# Editing a minibinder against a Streptomycetaceae kinase

The target was a serine/threonine protein kinase from Streptomycetaceae, possibly just one domain of it.

Target sequence: MGDVGVDLIRLGAGDCGGRLRVLGRHRPGRSAYHDHLDAEVVVTSGFANGRLRLRLSPEDLDDWGAALGELGAGHDVRWLPGNEIRVEVDRRFSVPVPVVTVTDEEASASSVRVWLDVGDGWVEELRGRYLRVRETWPNEVVAGPRPRS

Starting binder, 92 residues: GEEEYYEIKAPKERKKEIVSDFIDESIDNLEVIIEKEDDDTVVYLRIEDDDGDPVYLVFVFDKKIPLELDGDEDKVSKEELKKLLNKFIDSL

Co-folded model of the target and the binder:
């Protein structure tokens, strides 16, 4: 059991950045929730800071994998049931600039939106992080056979 | 409540850890049920979660894996059950 998180999202350079870190299993041994993961989002700029705790289901993680495919195809994405994570690409500049919006819908009803400086291949780097998270915390509890009566 | 049936997909030693987690999440109504039918043996660990709902962990054996444990045991402590189920998992 590791006590160090694994970053699912890590974007930005210098003073502006966004990070989603998976911390571990939410409720080990609690039915299907065994495979739910606790995560923490931190978004920072020179002006604003945001922090949000999340619980990621296996379906949420599958959806992020699909969202990375859409990002790689040049599409903006919204992720999670409350759309807590939005990743857009701002094309008004000479190079495309990723824009991350983190929304805390349920508690503060507040959002932080940051333009991020990233290197080439940032979607591929996110894909690598996604695979690392799924390898670190694989789905271990699946539907089993019911009695034959 | 609705009954939920689960299998654990993990290497043997990891299965022991997961089973231990399920037992630790339970309240004290634990039992082991063994069904033998034709060519299969199915072992159910019946656990009540902290809401009192039954949850079943299911272990399926083919007929080439002999089981020494008979079913219908009385309720046992969490630690005794972990030892028992570790023996089961080792036989997989």
């Amino acid at each position: 059991m590791g006590d160090v998180g694994v970053d699912l999202i890590r974007l930005g350079a210098g003073d502006c950045g966004g990070r989603l870190r998976v911390l571990g299993r939410h409720r080990p041994g609690r039915s299907a929730y065994h495979d739910h993961l606790d995560a923490e989002v931190v978004v920072t700029s020179g002006f604003a800071n945001g922090r949000l705790r999340l619980r990621l289901s296996p379906e949420d993680l599958d959806d992020w994998g699909a969202a990375l495919g859409e990002l790689g195809a040049g599409h903006d994405v919204r992720w999670l049931p409350g759309n807590e994570i939005r990743v857009e690409v701002d094309r008004r500049f000479s190079v495309p600039v990723p824009v991350v919006t983190v929304t805390d819908e349920e508690a503060s009803a507040s959002s932080v939106r940051v333009w991020l400086d990233v290197g080439d291949g940032w979607v591929e780097e996110l894909r690598g992080r996604y695979l690392r998270v799924r390898e670190t915390w694989p789905n271990e509890v699946v539907a089993g056979p019911r009695p034959r009566s | 409540g609705e009954e939920e049936y689960y299998e654990i997909k993990a290497p043997k030693e990891r299965k022991k850890e997961i089973v231990s987690d399920f037992i630790d999440e339970s309240i004290d109504n634990l039992e082991v049920i063994i069904e033998k039918e034709d060519d299969d043996t199915v072992v159910y660990l019946r656990i009540e979660d902290d809401d009192g709902d039954p949850v079943y962990l299911v272990f399926v054996f083919d007929k080439k894996i002999p089981l020494e444990l008979d079913g219908d045991e009385d309720k046992v402590s969490k630690e005794e059950l972990k030892k028992l189920l570790n023996k089961f998992i080792d036989s997989l």

The site comprised two stretches of the target. One ran from Arg25 to His34 and included an arginine-rich loop. The other ran from Asn139 to Arg148, with a short strand at Val141 to Ala143 followed by a tail rich in proline and arginine.

All structures and binding changes here came from computer prediction, not experiment. Every edit was to the binder, and each design was made from and compared with the baseline, the best design up to that point.

## Tyrosine 6 to phenylalanine, glutamate 7 to asparagine, arginine 14 to histidine, isoleucine 18 to leucine

In the binder's first strand, Tyr6 rested against target Ala32 and Val141, while Glu7 paired its backbone with target Val142. In the first helix, Arg14 formed a salt bridge with target Glu140, and Ile18 contacted Glu140 and His34.

Predicted affinity was far lower, and no reliable bound structure emerged. Mostly uncharged histidine would replace the salt bridge poorly, but any of the edits could have contributed.

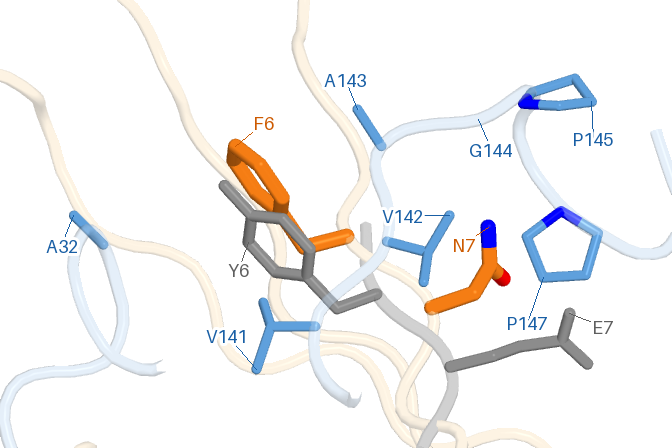
Glutamate 7 to asparagine and tyrosine 6 to phenylalanine near target Ala32, Val141 and Val142, with old side chains gray, new ones orange and target residues blue. These views use one predicted model apiece and draw its polar contacts as dashes; a bond that most other predictions lack is treated as absent in the text.

## Phenylalanine 22 to glutamine, glutamate 37 to histidine, aspartate 40 to glutamate, valine 58 to serine

The binder's helical Phe22 lay against target Gly29, Ser31 and Val141. On its strands, Glu37 paired with target Arg148, Val58 touched target Pro145, and Asp40 had no lasting partner.

This design came out far behind in the prediction and could not be placed with confidence. Replacing nonpolar groups with polar ones may have cost it hydrophobic packing.

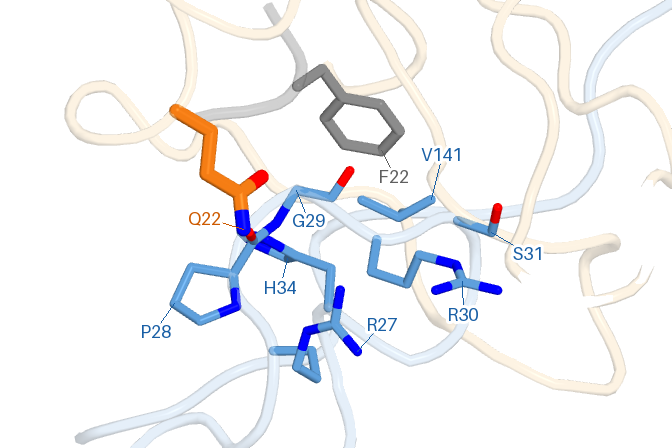
Phenylalanine 22 to glutamine, overlaid on the baseline pose near target Gly29, Ser31 and Val141.

## Glutamate 3 to tyrosine, glutamate 7 to methionine, aspartate 51 to tyrosine, valine 58 to methionine

Among the binder's loop residues, Glu3 grazed target Arg146 and Asp51 made no regular contact. Glu7 bonded to the target's Val142 backbone, and Val58 met its Pro145.

The predicted effect was negative. Met7 kept the backbone bond and reached target Gly144, Met58 stayed on Pro145, and neither tyrosine found a partner. The contacts did not explain the decline, though removing acids near an arginine-rich site may have mattered.

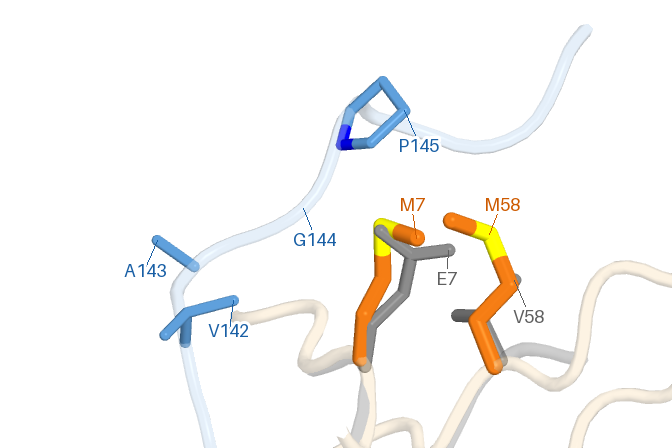
Glutamate 7 to methionine and valine 58 to methionine beside target Val142, Gly144 and Pro145.

## Tyrosine 6 to phenylalanine, isoleucine 8 to valine, lysine 9 to arginine, glutamate 25 to lysine

Binder Tyr6 covered target Ala32 and Val141, Ile8 brushed target Glu140, and Lys9 paired backbones with Glu140 while touching Val142. The binder's helical Glu25 formed a salt bridge with target Arg27 and lay against Gly29.

The design was predicted to bind much more weakly. Phe6 kept only Val141, while Val8 and Arg9 changed little. Lys25 lost the salt bridge and settled against target Arg30, a plausible source of repulsion. New contacts from binder Glu35 to target Pro147 and Arg148 did not compensate.

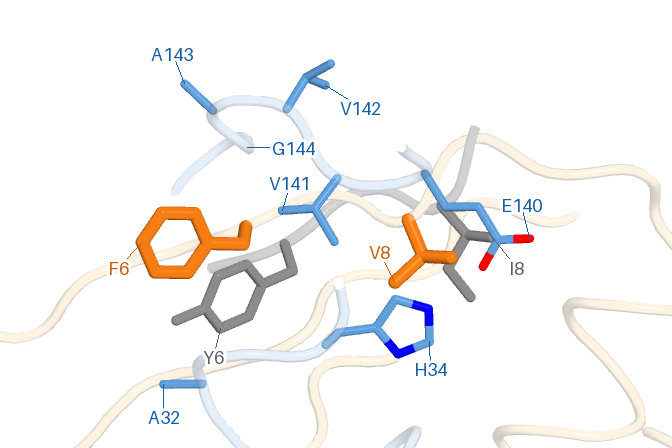
Tyrosine 6 to phenylalanine and isoleucine 8 to valine near target Ala32, Glu140 and Val141.

## Glutamate 7 to valine, arginine 14 to lysine, glutamate 25 to lysine, glutamate 37 to glutamine

Binder Glu7 joined the target strand at Val142. Arg14, Glu25 and Glu37 formed salt bridges with target Glu140, Arg27 and Arg148, respectively.

The combination was computed to be highly unfavorable, leaving the binding geometry uncertain. The large shift toward positive charge probably suited the target's arginines poorly.

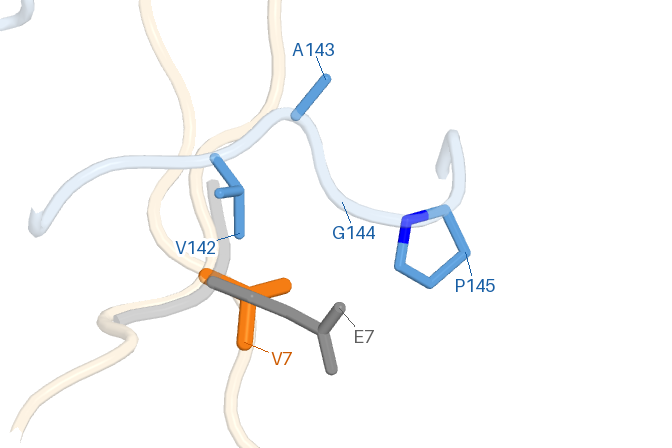
Glutamate 7 to valine alongside target Val142 through Pro145.

## Isoleucine 8 to phenylalanine, aspartate 51 to tryptophan, valine 55 to tyrosine, valine 58 to threonine

Binder Ile8 and Val55 only skimmed target Glu140 and Ser31, respectively. Val58 sat on target Pro145, and Asp51 was unengaged.

Predicted affinity fell sharply, with no dependable model of the complex. Bulky aromatic rings might have crowded the interface or the binder's own fold.

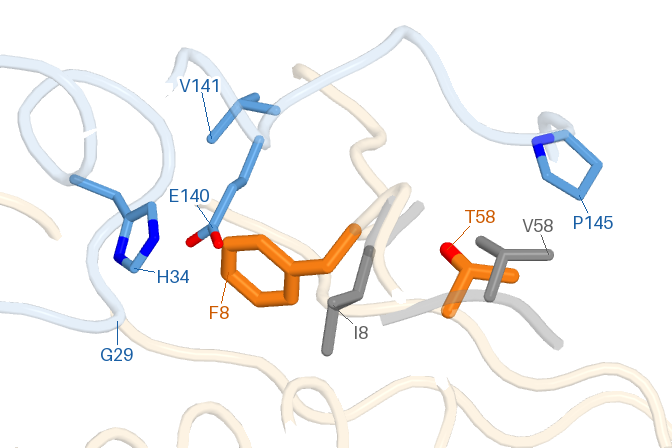
Isoleucine 8 to phenylalanine and valine 58 to threonine near target Glu140, Val141 and Pro145.

## Isoleucine 8 to asparagine, aspartate 50 to tyrosine

Binder Ile8 had marginal contact with target Glu140, while Asp50, in a loop, formed salt bridges with target Arg27 and Arg30.

The predicted effect was strongly negative, and the binder's position was unresolved. Tyrosine could not supply the lost charge, and a polar residue at 8 may also have unsettled the first strand.

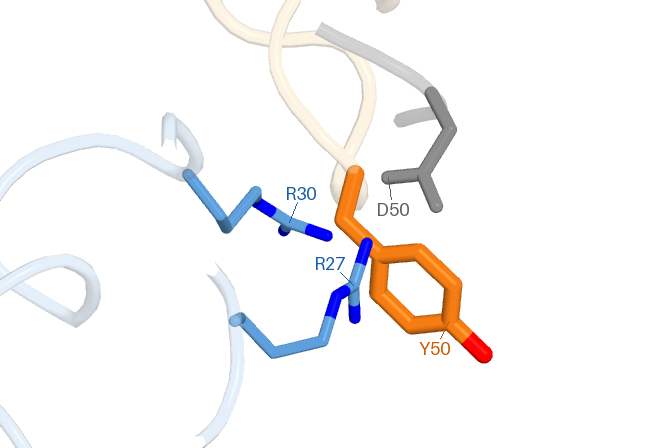
Aspartate 50 to tyrosine, overlaid on the baseline pose beside target Arg27 and Arg30.

## Phenylalanine 22 to serine, glutamate 25 to arginine

From the binder's first helix, Phe22 contacted target Gly29, Ser31 and Val141, and Glu25 paired with target Arg27.

The pair came out far behind in the prediction, without a credible placement. Serine likely left the ring's space empty, while arginine brought positive charge to an already positive loop.

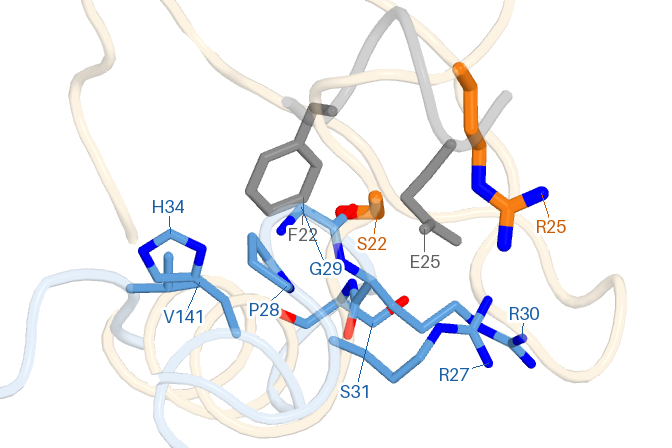
Phenylalanine 22 to serine and glutamate 25 to arginine, overlaid on the baseline pose near target Arg27 through Ser31 and Val141.

## Glutamate 3 to leucine, tyrosine 5 to arginine, tyrosine 6 to glutamate, isoleucine 18 to valine

Binder Tyr5 paired backbones with target Gly144 and leaned on Arg146 and Pro147, while Glu3 just reached Arg146. Tyr6 contacted target Ala32 and Val141, and Ile18 met His34 and Glu140.

Much weaker binding was predicted, and no convincing complex formed in the model. Charged side chains were probably poor substitutes for rings lying on largely nonpolar surfaces.

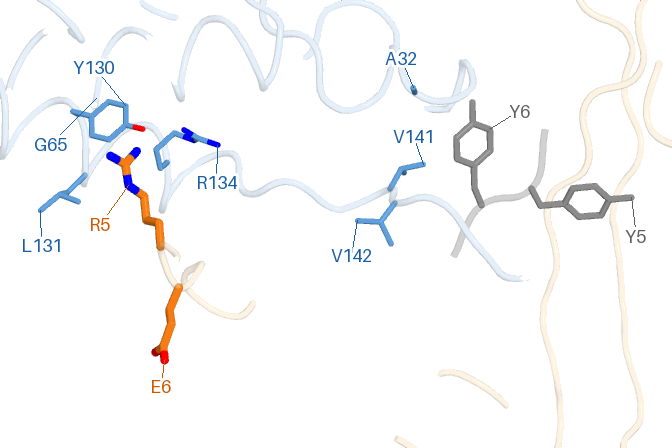
Tyrosine 6 to glutamate and tyrosine 5 to arginine, overlaid on the baseline pose with target Ala32, Arg134, Val141 and Val142.

## Aspartate 21 to glutamate, glutamate 25 to asparagine

A helical turn apart on the binder, Asp21 touched target Pro28, and Glu25 engaged target Arg27 and Gly29.

Predicted affinity was essentially unchanged. Asn25 hydrogen-bonded to the target backbone at Pro28 and Gly29 and, along with binder Phe22, contacted Arg30. Glu21 only grazed target Pro28, Gly29 and His34. The new bonds may have offset the lost salt bridge and looser packing.

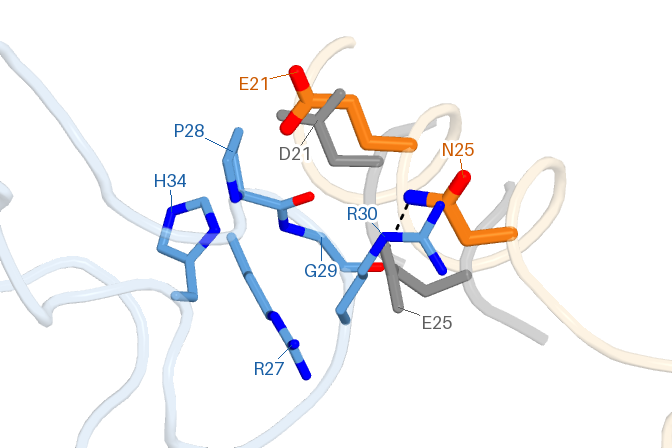
Glutamate 25 to asparagine and aspartate 21 to glutamate beside target Arg27 through Arg30 and His34.

## Aspartate 21 to methionine, glutamate 25 to asparagine

Again, binder Asp21 started against target Pro28, and Glu25 against target Arg27 and Gly29.

This design came out ahead in the prediction and became the baseline. Asn25 and Phe22 made the same new contacts as in the preceding design, but Met21 lay properly against Pro28. Since those designs differed only at 21, methionine accounted for the advantage over glutamate, probably because its nonpolar chain suited the proline ring.

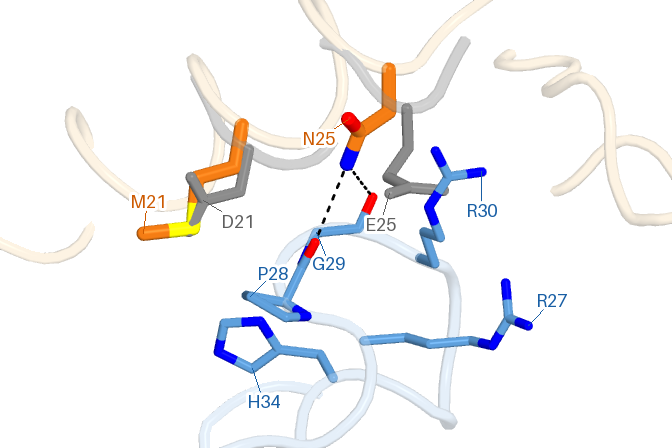
Glutamate 25 to asparagine and aspartate 21 to methionine beside target Pro28, Gly29 and Arg30.

## Glutamate 3 to lysine, tyrosine 5 to phenylalanine, glutamate 7 to aspartate, isoleucine 8 to arginine

In the new baseline, binder Glu3 made a backbone hydrogen bond to target Arg146. Tyr5 and Glu7 paired with target Gly144 and Val142, and Ile8 skimmed Glu140.

These edits were computed to be very unfavorable, and the bound arrangement was indeterminate. Added positive charge and aspartate's low preference for strands could both have disturbed the pairing.

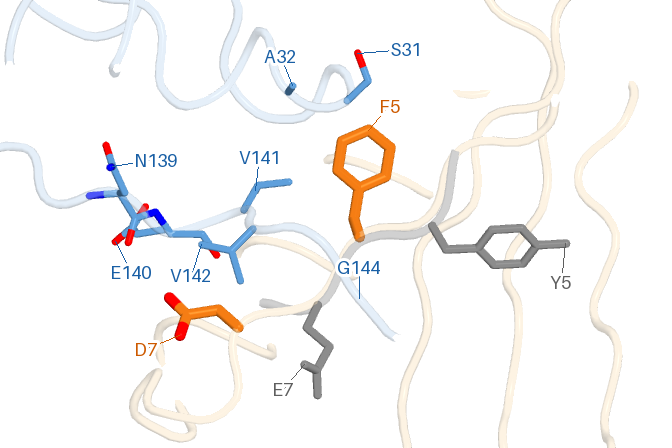
Tyrosine 5 to phenylalanine and glutamate 7 to aspartate, overlaid on the baseline pose near target Val141, Val142 and Gly144.

## Glutamate 3 to arginine, glutamate 37 to phenylalanine

Binder Glu3 hydrogen-bonded to target Arg146, while Glu37 now only brushed target Arg148.

The predicted effect was about neutral, so the baseline stayed. Phe37 settled against Arg148, Arg3 had no stable partner, and binder Glu4 lost its salt bridge with Arg146. Aromatic packing on arginine may have balanced the losses, or these contacts mattered little.

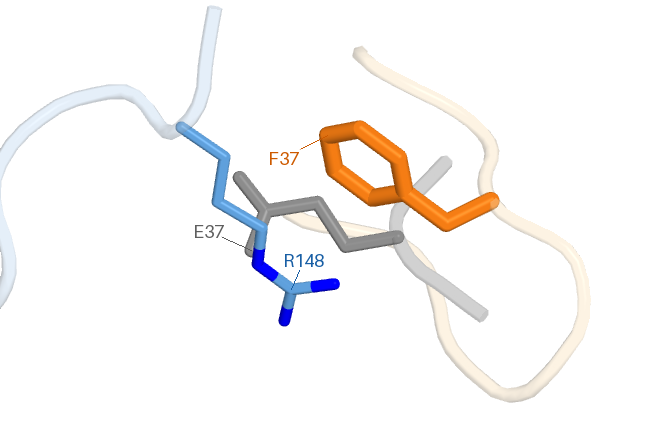
Glutamate 37 to phenylalanine next to target Arg148.

## Glutamate 7 to aspartate, asparagine 25 to arginine, glutamate 35 to asparagine, tyrosine 44 to tryptophan

Binder Glu7 paired with target Val142, and Asn25 bonded to the target backbone at Pro28 and Gly29. In the binder's sheet, Tyr44 touched target Pro147 and Glu35 had no consistent partner.

Predicted affinity was lower. Asp7 kept its bond and Asn35 stayed unengaged, while Trp44 added a hydrogen bond to the target's Pro145 backbone and contact with Arg146. Arg25 gave up the loop hydrogen bonds and sat near target Arg30, where repulsion may have outweighed any gain.

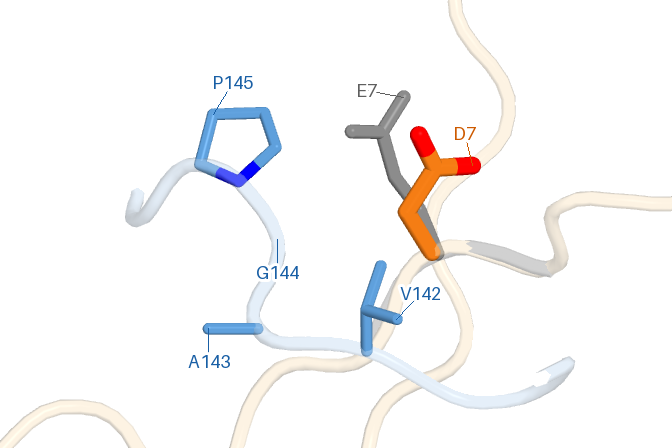
Glutamate 7 to aspartate alongside target Val142 through Pro145.

## Valine 58 to threonine, glycine 71 to glutamate

Binder Val58 rested on target Pro145, and Gly71, in a loop, had no sustained target contact.

The design was predicted to bind more weakly. Thr58 still met Pro145, and Glu71 found no partner. Binder Met21 gained target Gly29, while Glu4 lost its salt bridge with target Arg146. A hydroxyl may have suited the proline less than a methyl, though the contacts did not settle this.

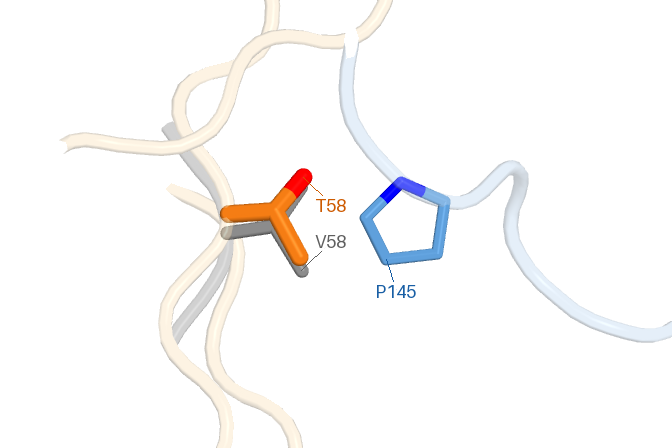
Valine 58 to threonine beside target Pro145.

## Glutamate 3 to tyrosine, glutamate 7 to lysine, glutamate 37 to glutamine, tyrosine 44 to phenylalanine

Binder Glu3 and Glu7 hydrogen-bonded to target Arg146 and Val142, respectively. Glu37 grazed target Arg148, and Tyr44 lay on Pro147.

The set came out behind in the prediction. Lys7 kept the backbone bond and touched Val142, and Gln37 contacted Pro147 and Arg148, but Tyr3 and Phe44 were disengaged. Binder Glu4, Tyr6 and Lys9 also lost contacts with target Arg146, Ser31 and Val142, respectively, suggesting a broadly loosened interface.

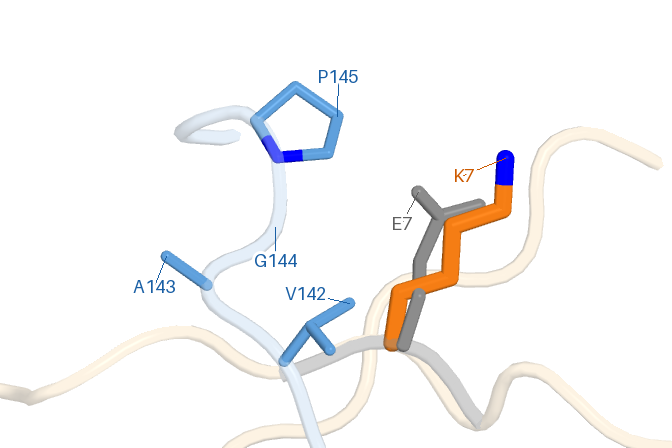
Glutamate 7 to lysine alongside target Val142 through Pro145.

## Aspartate 28 to glycine, aspartate 50 to glutamate, glycine 71 to glutamate, serine 91 to leucine

In this baseline, binder Asp50 formed a salt bridge with target Arg30 alone. The binder's loop residues Asp28 and Gly71 and helical Ser91 had no regular target contact.

The design was predicted to bind more tightly and became the baseline. Glu50 bridged both Arg27 and Arg30, perhaps through its longer reach, although binder Glu4 lost its salt bridge with target Arg146. The other edited positions stayed out of contact, but indirect effects through the fold could not be excluded.

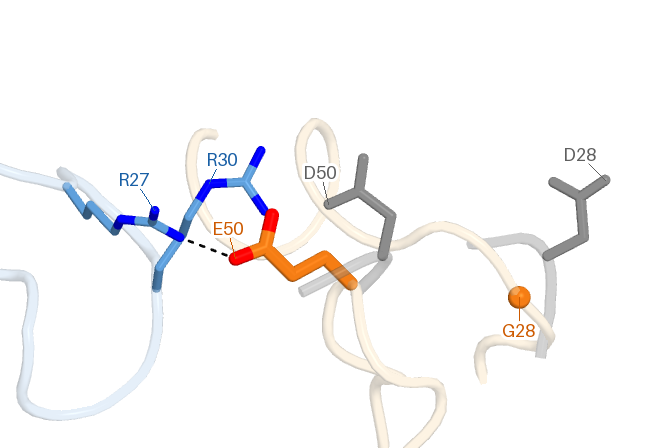
Aspartate 50 to glutamate and aspartate 28 to glycine, shown with target Arg27 and Arg30.

## What the predictions favored

The best design carried Met21, Asn25, Gly28, Glu50, Glu71 and Leu91. Its interface was modelled with confidence, and its predicted affinity was far higher than at the start.

Final sequence: GEEEYYEIKAPKERKKEIVSMFIDNSIGNLEVIIEKEDDDTVVYLRIEDEDGDPVYLVFVFDKKIPLELDEDEDKVSKEELKKLLNKFIDLL

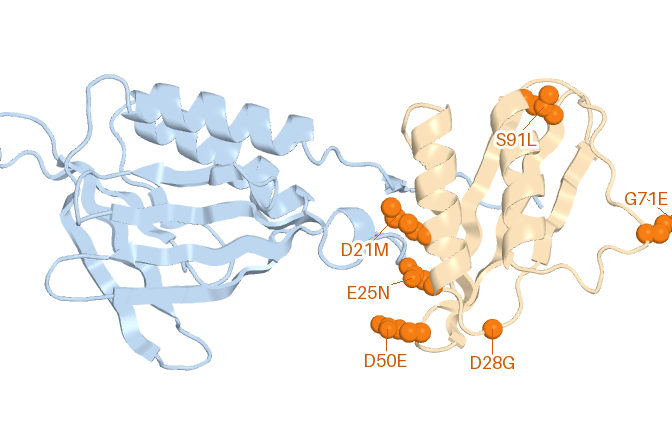
The final complex, with the target pale blue, the binder pale orange and side chains that differ from the start as orange spheres.

The predictions favored a binder strand running along the target's, with backbone bonds from Tyr5, Glu7 and Lys9 to target Gly144, Val142 and Glu140. Binder Tyr6 and Phe22 supplied aromatic cover around target Ser31 and Val141, while Tyr5, Tyr44 and Val58 met the target's prolines at 145 and 147. Binder Arg14 offered a positive partner to target Glu140, with nonpolar Ile18 alongside.

At the target's arginine-rich loop, the favored binder had nonpolar methionine at 21 against Pro28, a small amide at 25 to bond with the backbone, and an acid at 50 reaching Arg27 and Arg30.

The predictions argued against positive charge at binder position 25, polar replacements for Phe22 or Val58, charged replacements for the first strand's tyrosines, and losing the acid at 50. Because these edits always came in combination, each warning remained an inference.